How does an antibody grip a surface crowded with negative charge? The target here, an HPr-family phosphocarrier protein from Halobacteria, offers a patch of loops, helix and strand that is rich in aspartate and glutamate. These carboxylates are comfortable in water, and a binder that covers them has to replace the hydrogen bonds it takes away. The structures and binding changes described here all come from computation, and none has been measured.

Target sequence: MERTVTVVPEAGLHARPASKLVQTANRFDADVSIGRANDGDDGLVRADSMLSVSGLNVGHGESVRVVAEGAEAADALDAVCDLLTSEVEEGKESESDDTESADDGGDPT

Starting antibody Fv: VH: EVQLVESGGGLVKPGGSLRLSCAASGFTVSDYSVNWVRQAPGKGLEWVGRIRKKQKGSPTDYAAPVKGRFTISRDDSKNTLYLQMNSLKSEDTAVYYCTTLTYDADTDSYSAYWGQGTLVTVSS VL: QSVLTQPPSVSGAPGQRVTISCTGSSSNIGGGYSVYWYQQLPGTAPKLIIYGNDERLSGVPDRFSASKSGPSASLAITGLQAEDEADYYCQSIDISEGLQLVFGTGTKVTVL

Backbone model:
Amino acid sequence: MERTVTVVPEAGLHARPASKLVQTANRFDADVSIGRANDGDDGLVRADSMLSVSGLNVGHGESVRVVAEGAEAADALDAVCDLLTSEVEEGKESESDDTESADDGGDPT
Amino acid sequence: EVQLVESGGGLVKPGGSLRLSCAASGFTVSDYSVNWVRQAPGKGLEWVGRIRKKQKGSPTDYAAPVKGRFTISRDDSKNTLYLQMNSLKSEDTAVYYCTTLTYDADTDSYSAYWGQGTLVTVSS
Amino acid sequence: QSVLTQPPSVSGAPGQRVTISCTGSSSNIGGGYSVYWYQQLPGTAPKLIIYGNDERLSGVPDRFSASKSGPSASLAITGLQAEDEADYYCQSIDISEGLQLVFGTGTKVTVL
């Protein structure tokens, strides 16, 4: 199961966007891989590894291919692709946190 | 032929402990996630927890009612999972199933496997 | 403690169509998470019949179909047959207290 999307975050797949991607991919019971569009299967790396994702050096506006397999593949693919196509807000109203006690456990969406 | 077989169920008093086994054959269990699902007599299905594949580092997840009391583990040399149940309560009375969803790349299709279940009764 | 709500029972005559609703919340189905459907024949372990909202497993008759809209999902059985008499459960991911799996309350299908 796969989808090709254009990376929206200004930082590309570096720093906080890369960390959120890895965290998101790790929550699902699926094998998620990511690579540059047109690099073929040899260009795919594990999306649940910070080292692998950072090593891609994907920037804003570049196209990536996301491949997911496993019991939760559809949900993993949707969540990862939504993250890649949404601008990540850092240090802004993300702390409208009336739910601070559950912030780490309740933040996979 | 793929098969999952649960064992180790029985009668136990509240506060007691019990260990269930899920023996797998026909596939390498460490290559897949395996879930524990329970069903109280005359009631619906309830997810208990899971252990994920070895390649992911075998992480475990638990349902809130059992977190801190139940532990899932896997012995790769025996192709077997375990559910260690401690501090048992009457609401833990159920048939316990192990189940897995497998993917066949040759047919691009999924198969679901369930054991027959093992009954745990928690009663004074 | 999240749960997916299903009617306790539905019934139909042979050849009729029955539907089973499954209603969740924004932390599961309403958040866009996939719905799975299980059939449990009397005295047997459950079996998965639908995955990924609407995909039938191999060997499941095409008279079984499923759909999802917003926080709700539906399983439909057309051409109802005696062997369809079973308990049916929906299931989704729920994120309200970390990532967990949540089942529906279950629906007994009776063939009249």

H: marks the antibody's heavy chain and L: its light chain, while residues without a prefix belong to the target. Numbering runs sequentially along each chain instead of following an antibody scheme.

In the starting model, CDR-H1 and CDR-H2 face the stretch from N26 to D31 and reach out to D48 and E72. CDR-H3 lies against G70 and A71, and the light chain covers R27, F28, A71, E72 and D75. This design begins as the current lead. Each variant is built on the current lead and compared with it, and its mutations are kept only if it does better.

H:R50H + L:Y33N underperforms in silico. In the lead, H:R50 forms a salt bridge with E72, and the ring of L:Y33 rests against F28 and D75. Histidine is shorter than arginine and mostly uncharged, while asparagine offers far less surface than tyrosine. The variant has no reliable binding pose, and either mutation could be responsible.

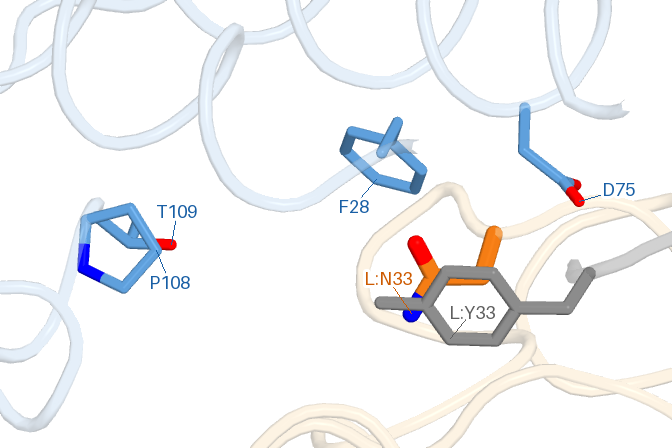
L:Y33N near F28 and D75, with the old side chain in gray, the new one in orange and target residues in blue. In every panel, a dashed line is a polar contact in that particular model; the text counts only contacts that most of the models share.

H:Q55S + L:Y36L also gives a predicted loss. H:Q55 only grazes D31 and R46, whereas L:Y36 hydrogen-bonds to the backbone of A71, which a leucine side chain cannot do. That bond is a tempting explanation, but the variant yields no dependable pose and the two effects cannot be separated here.

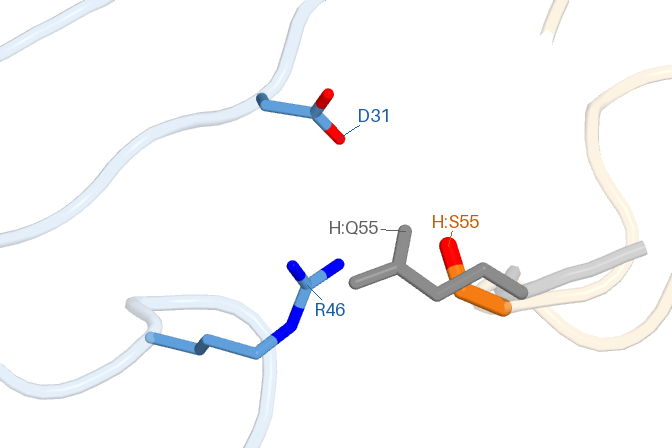
H:Q55S beside target residues D31 and R46.

H:Y110L + L:G32A is expected to hurt. H:Y110 lies against G70 and hydrogen-bonds to its backbone, which glycine leaves unusually accessible. Leucine keeps some bulk but has no polar group. L:G32, which just brushes D75, acquires a methyl group at the same time, and the model no longer settles on a pose.

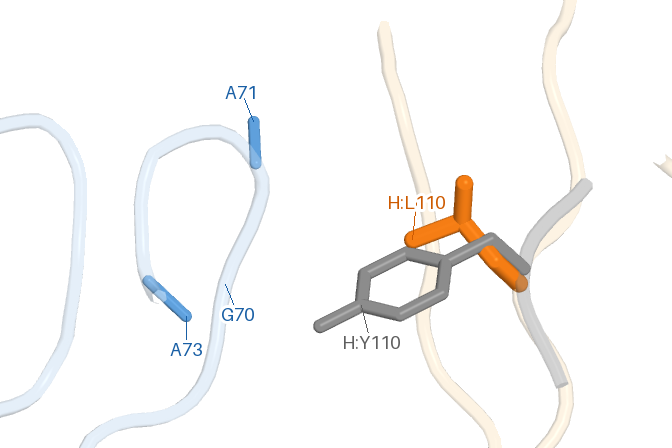
H:Y110L near G70, A71 and A73, with the variant laid onto the earlier design's pose.

For H:K53S + L:S34L, the predicted effect is negative. H:K53 pairs with D31, and L:S34 hydrogen-bonds to D75 through both backbone and side chain. Serine cannot supply the lysine's charge, nor leucine the serine's hydroxyl. With no trustworthy pose, a reasonable guess is that one or both carboxylates are left short of partners.

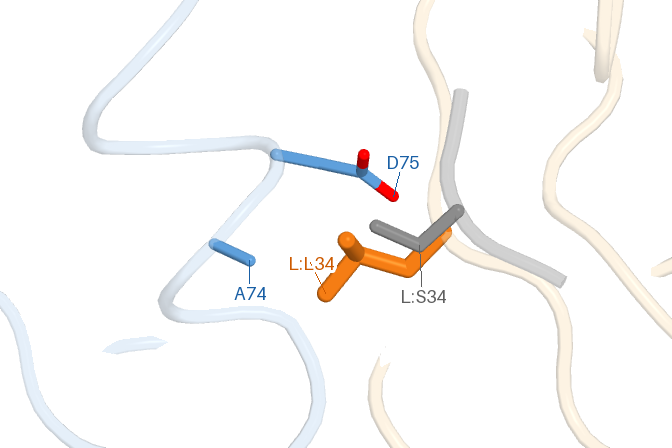
L:S34L next to A74 and D75, with the variant placed on the earlier design's pose.

L:G32A + L:E97Y underperforms in silico and leaves the binding geometry uncertain. The old contacts say little about why, since L:G32 is at the fringe of the interface and L:E97 has no persistent partner on the target. Both replacements add bulk, and losing glycine may restrict the shape of CDR-L1.

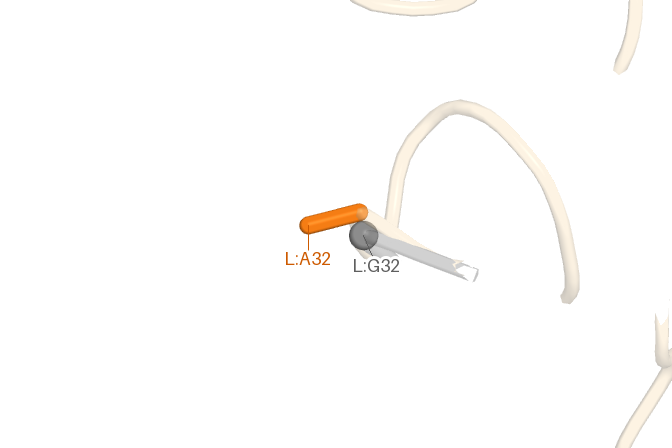
L:G32A laid onto the earlier design's pose, with no target residue close enough to draw.

H:Q55S on its own brings a predicted loss. The glutamine's contact with D31 and R46 is faint, yet with serine there the complex cannot be modelled with confidence. The contacts do not explain this sensitivity. The result does mean that the earlier paired loss cannot be pinned on L:Y36L.

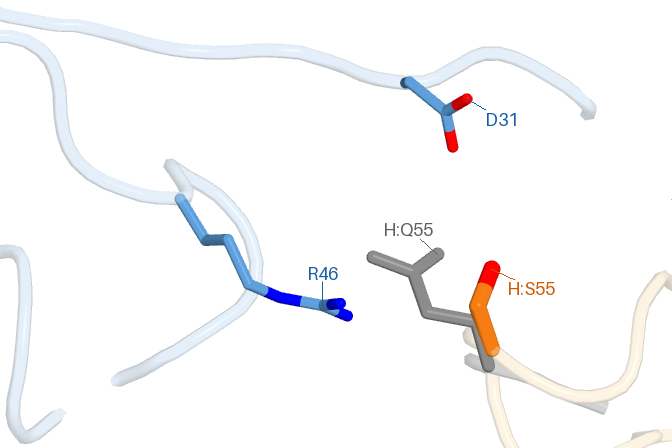
H:Q55S near D31 and R46, superimposed on the earlier design's pose.

L:G32L + L:E97G is expected to hurt binding. It puts a large side chain on the glycine bordering D75 and strips one from a CDR-L3 position with no stable target contact. No convincing pose emerges. Either crowding in CDR-L1 or extra flexibility in CDR-L3 could account for that.

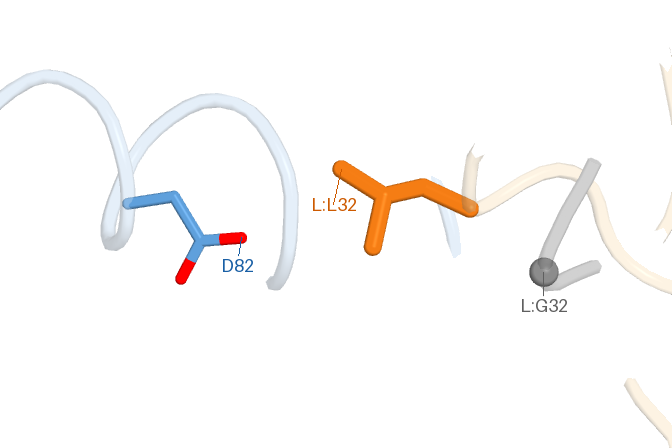
L:G32L with target residue D82.

The predicted effect of H:K53H + L:S34R is negative. Arginine near D75 looks attractive on charge alone, but it is much longer than the serine that hydrogen-bonds there. Histidine, meanwhile, is a poor stand-in for lysine in the salt bridge to D31. The pose is again unresolved, and neither mutation can be singled out.

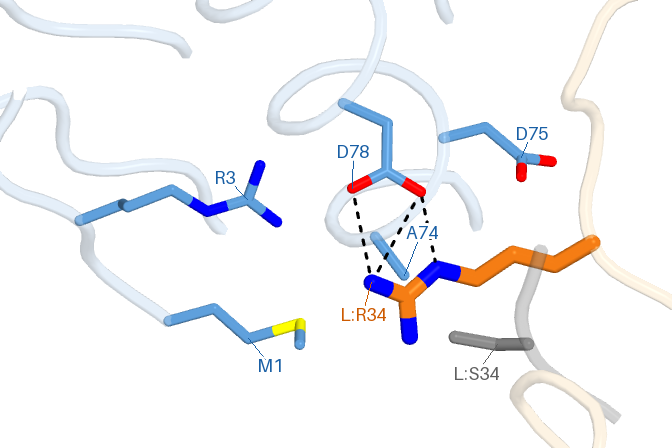
L:S34R among target residues including A74, D75 and D78.

L:E97G alone is about neutral in silico, so it is not kept. Neither glutamate nor glycine holds a lasting contact with the target, although the pose shifts and H:Y103 comes to rest on E69. This tolerance points to L:G32L as the likelier cause of the loss when the two were combined.

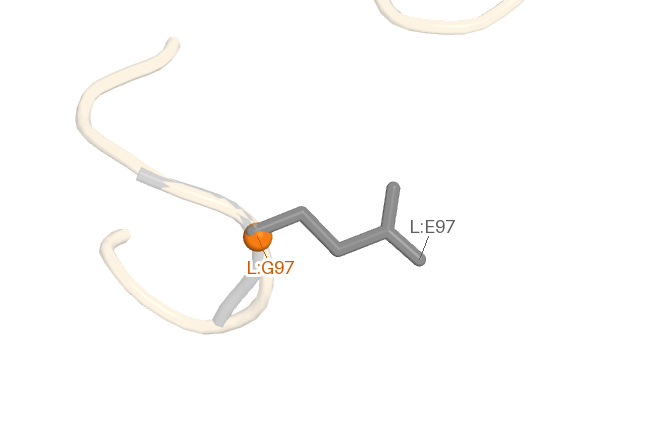
L:E97G, with no target residue near enough to show.

H:K56H makes little predicted difference, and the current lead stays. The lysine forms salt bridges with D31 and D48 and a hydrogen bond to the backbone of A30, while histidine makes do with a hydrogen bond to D31. Apparently these salt bridges add little net benefit, as is often the case for ion pairs that compete with water.

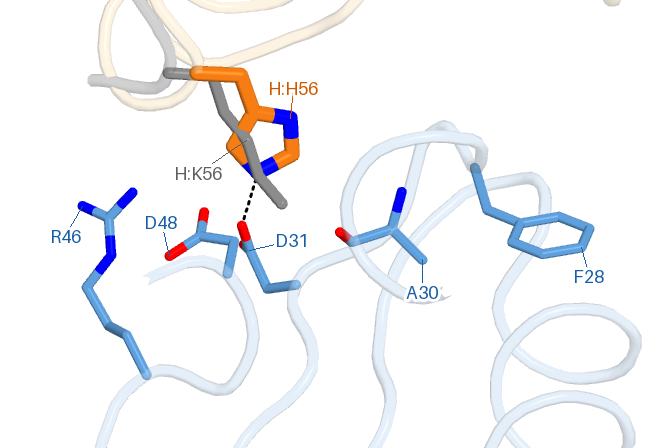
H:K56H with F28, A30, D31, R46 and D48.

With H:Y110I, the result is a predicted loss. Isoleucine has neither the flat ring that can lie against G70 nor the hydroxyl that can bond to its backbone, and no well-defined pose is found. Because this mutation comes alone, it suggests that a hydrophobic side chain is not enough at this position.

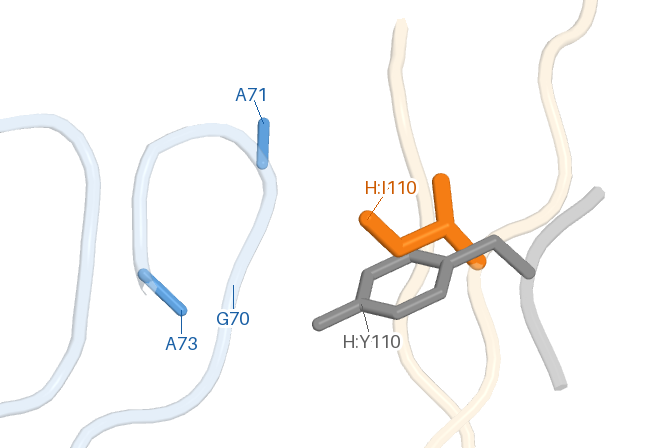
H:Y110I near G70, A71 and A73, set onto the earlier design's pose.

H:R52M + L:Y33L outperforms the lead in silico. H:R52 hydrogen-bonded to the backbone of N26 and F28, and the methionine instead lies against F28 and D29. L:L33 keeps the tyrosine's contact with D75 but lets go of F28. Nearby, H:S33 now presses against D29, and H:K56 trades its D48 salt bridge for hydrogen bonds to the backbone of A25 and F28.

One reading is that flexible, nonpolar methionine suits the phenylalanine while the lysine takes over the job of satisfying the backbone. Neither mutation is tested alone, so the credit is shared, and both enter the current lead.

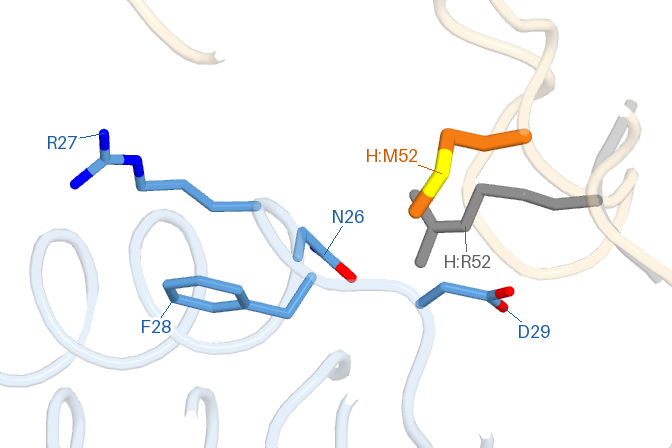
H:R52M against N26, R27, F28 and D29.

H:Y110T + L:I93L underperforms this new lead in silico. At L:93, leucine touches F28, E72 and D75 just as isoleucine does. Threonine at H:110 has a hydroxyl but seems too short to use it, since the hydrogen bond and packing with G70 both disappear. That makes H:Y110T the stronger suspect.

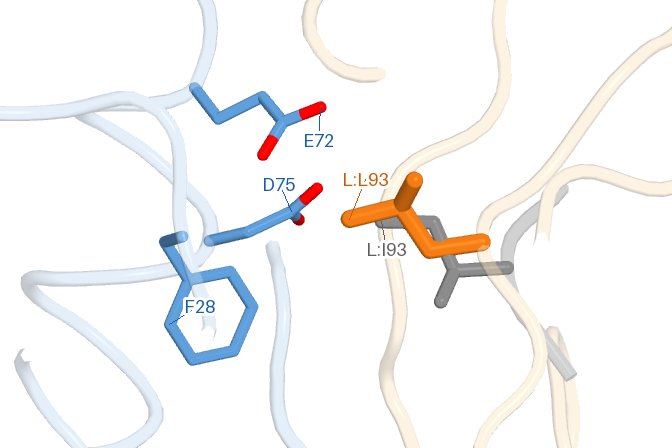
L:I93L with F28, E72 and D75, showing the old binder laid onto the new pose.

L:I93L by itself delivers a predicted gain and joins the current lead. Its partners are still F28, E72 and D75, though the pose shifts. Leucine branches one carbon farther from the backbone than isoleucine and may fit this spot better, but the contacts alone do not show why. The gain also strengthens the case that H:Y110T caused the preceding loss.

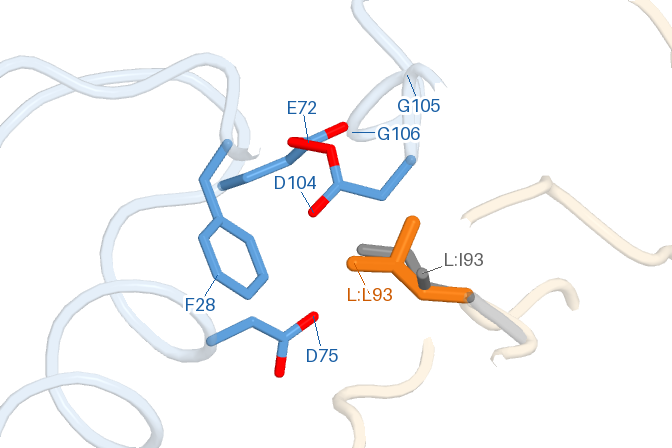
L:I93L beside F28, E72 and D75, with the old binder superimposed on the new pose.

H:Y113G is expected to hurt. Neither residue has a consistent contact with the target, yet the pose moves and H:Y103 loses the contact it has with E69 in the current lead. H:Y113 sits at the base of CDR-H3, so replacing it with glycine plausibly loosens the support for the loop.

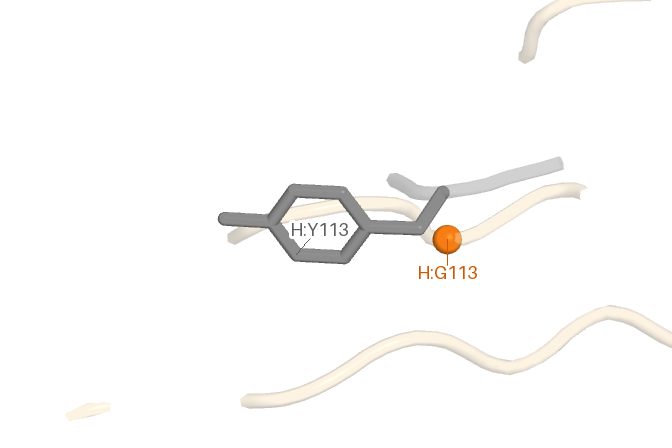
H:Y113G, with no target residue within drawing range.

H:S33D produces a large predicted loss. The serine hydrogen-bonds to D29, and aspartate replaces that donor with a negative charge facing another negative charge. No credible pose remains, and repulsion between the carboxylates is the natural inference.

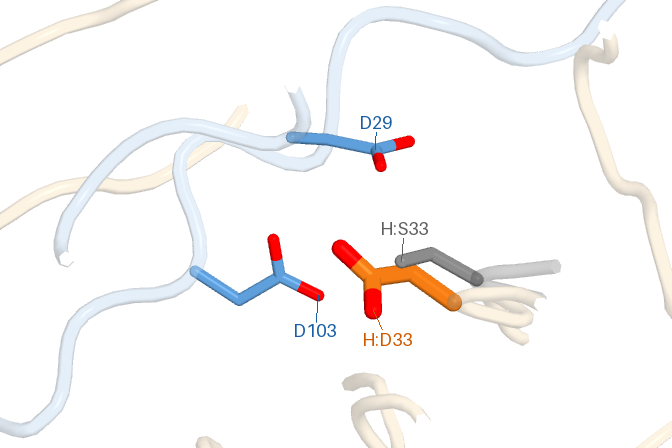
H:S33D near D29 and D103, with the variant laid onto the earlier design's pose.

For H:A105R, the predicted effect is positive. The alanine has no regular contact with the target, while arginine reaches E69, lies along it and forms a salt bridge. The pose shifts too, bringing H:Q55 against R46. The likely benefit is that an idle CDR-H3 position gains an oppositely charged partner, and the mutation is kept.

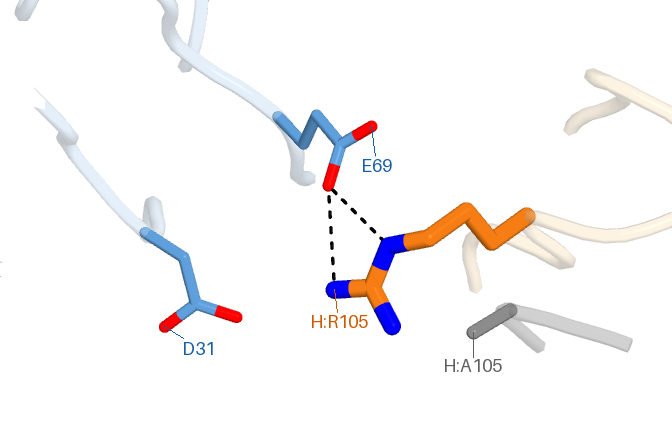
H:A105R with target residues D31 and E69.

The best design overall therefore carries H:R52M + H:A105R + L:Y33L + L:I93L. It outperforms the starting antibody by a wide margin in silico, although its modelled interface is only moderately confident.

Final antibody Fv: VH: EVQLVESGGGLVKPGGSLRLSCAASGFTVSDYSVNWVRQAPGKGLEWVGRIMKKQKGSPTDYAAPVKGRFTISRDDSKNTLYLQMNSLKSEDTAVYYCTTLTYDRDTDSYSAYWGQGTLVTVSS VL: QSVLTQPPSVSGAPGQRVTISCTGSSSNIGGGLSVYWYQQLPGTAPKLIIYGNDERLSGVPDRFSASKSGPSASLAITGLQAEDEADYYCQSLDISEGLQLVFGTGTKVTVL

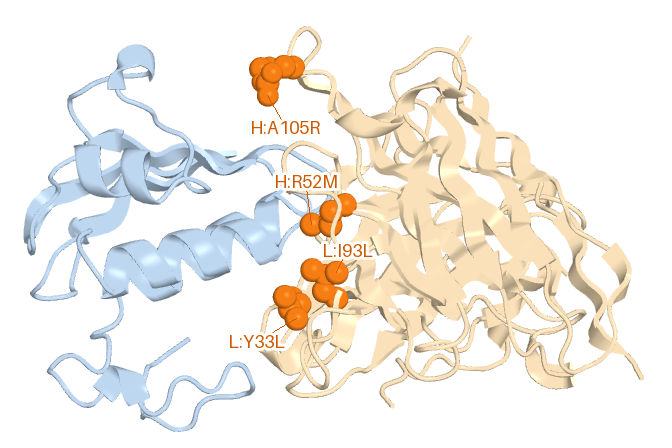
The final complex, with the target in pale blue, the binder in pale orange and the side chains that differ from the start as orange spheres.

What does this target want from a binder? The predictions favor well-placed partners for its carboxylates: a small hydrogen-bond donor at H:33 for D29 and a long cation at H:105 for E69. The best model also keeps H:R50 on E72, H:K53 on D31, L:S34 on D75 and L:Y36 on the backbone of A71, although these were only changed in pairs. Positive charge is not needed everywhere, since H:56 tolerates histidine and H:52 accepts methionine alongside L:Y33L.

Around F28, the predictions favor nonpolar side chains, with H:M52, L:L93 and L:L99 against it and L:L33 nearby on D75. At G70 they favor tyrosine at H:110, which provides both a flat face and a hydroxyl with enough reach.

Above all, the models argue against an acidic residue opposite D29. They also disfavor replacing H:Y110 with a smaller side chain, trimming H:Q55 to serine or H:Y113 to glycine, and, less certainly, adding bulk at L:G32. Residues with little or no target contact can still matter to predicted binding.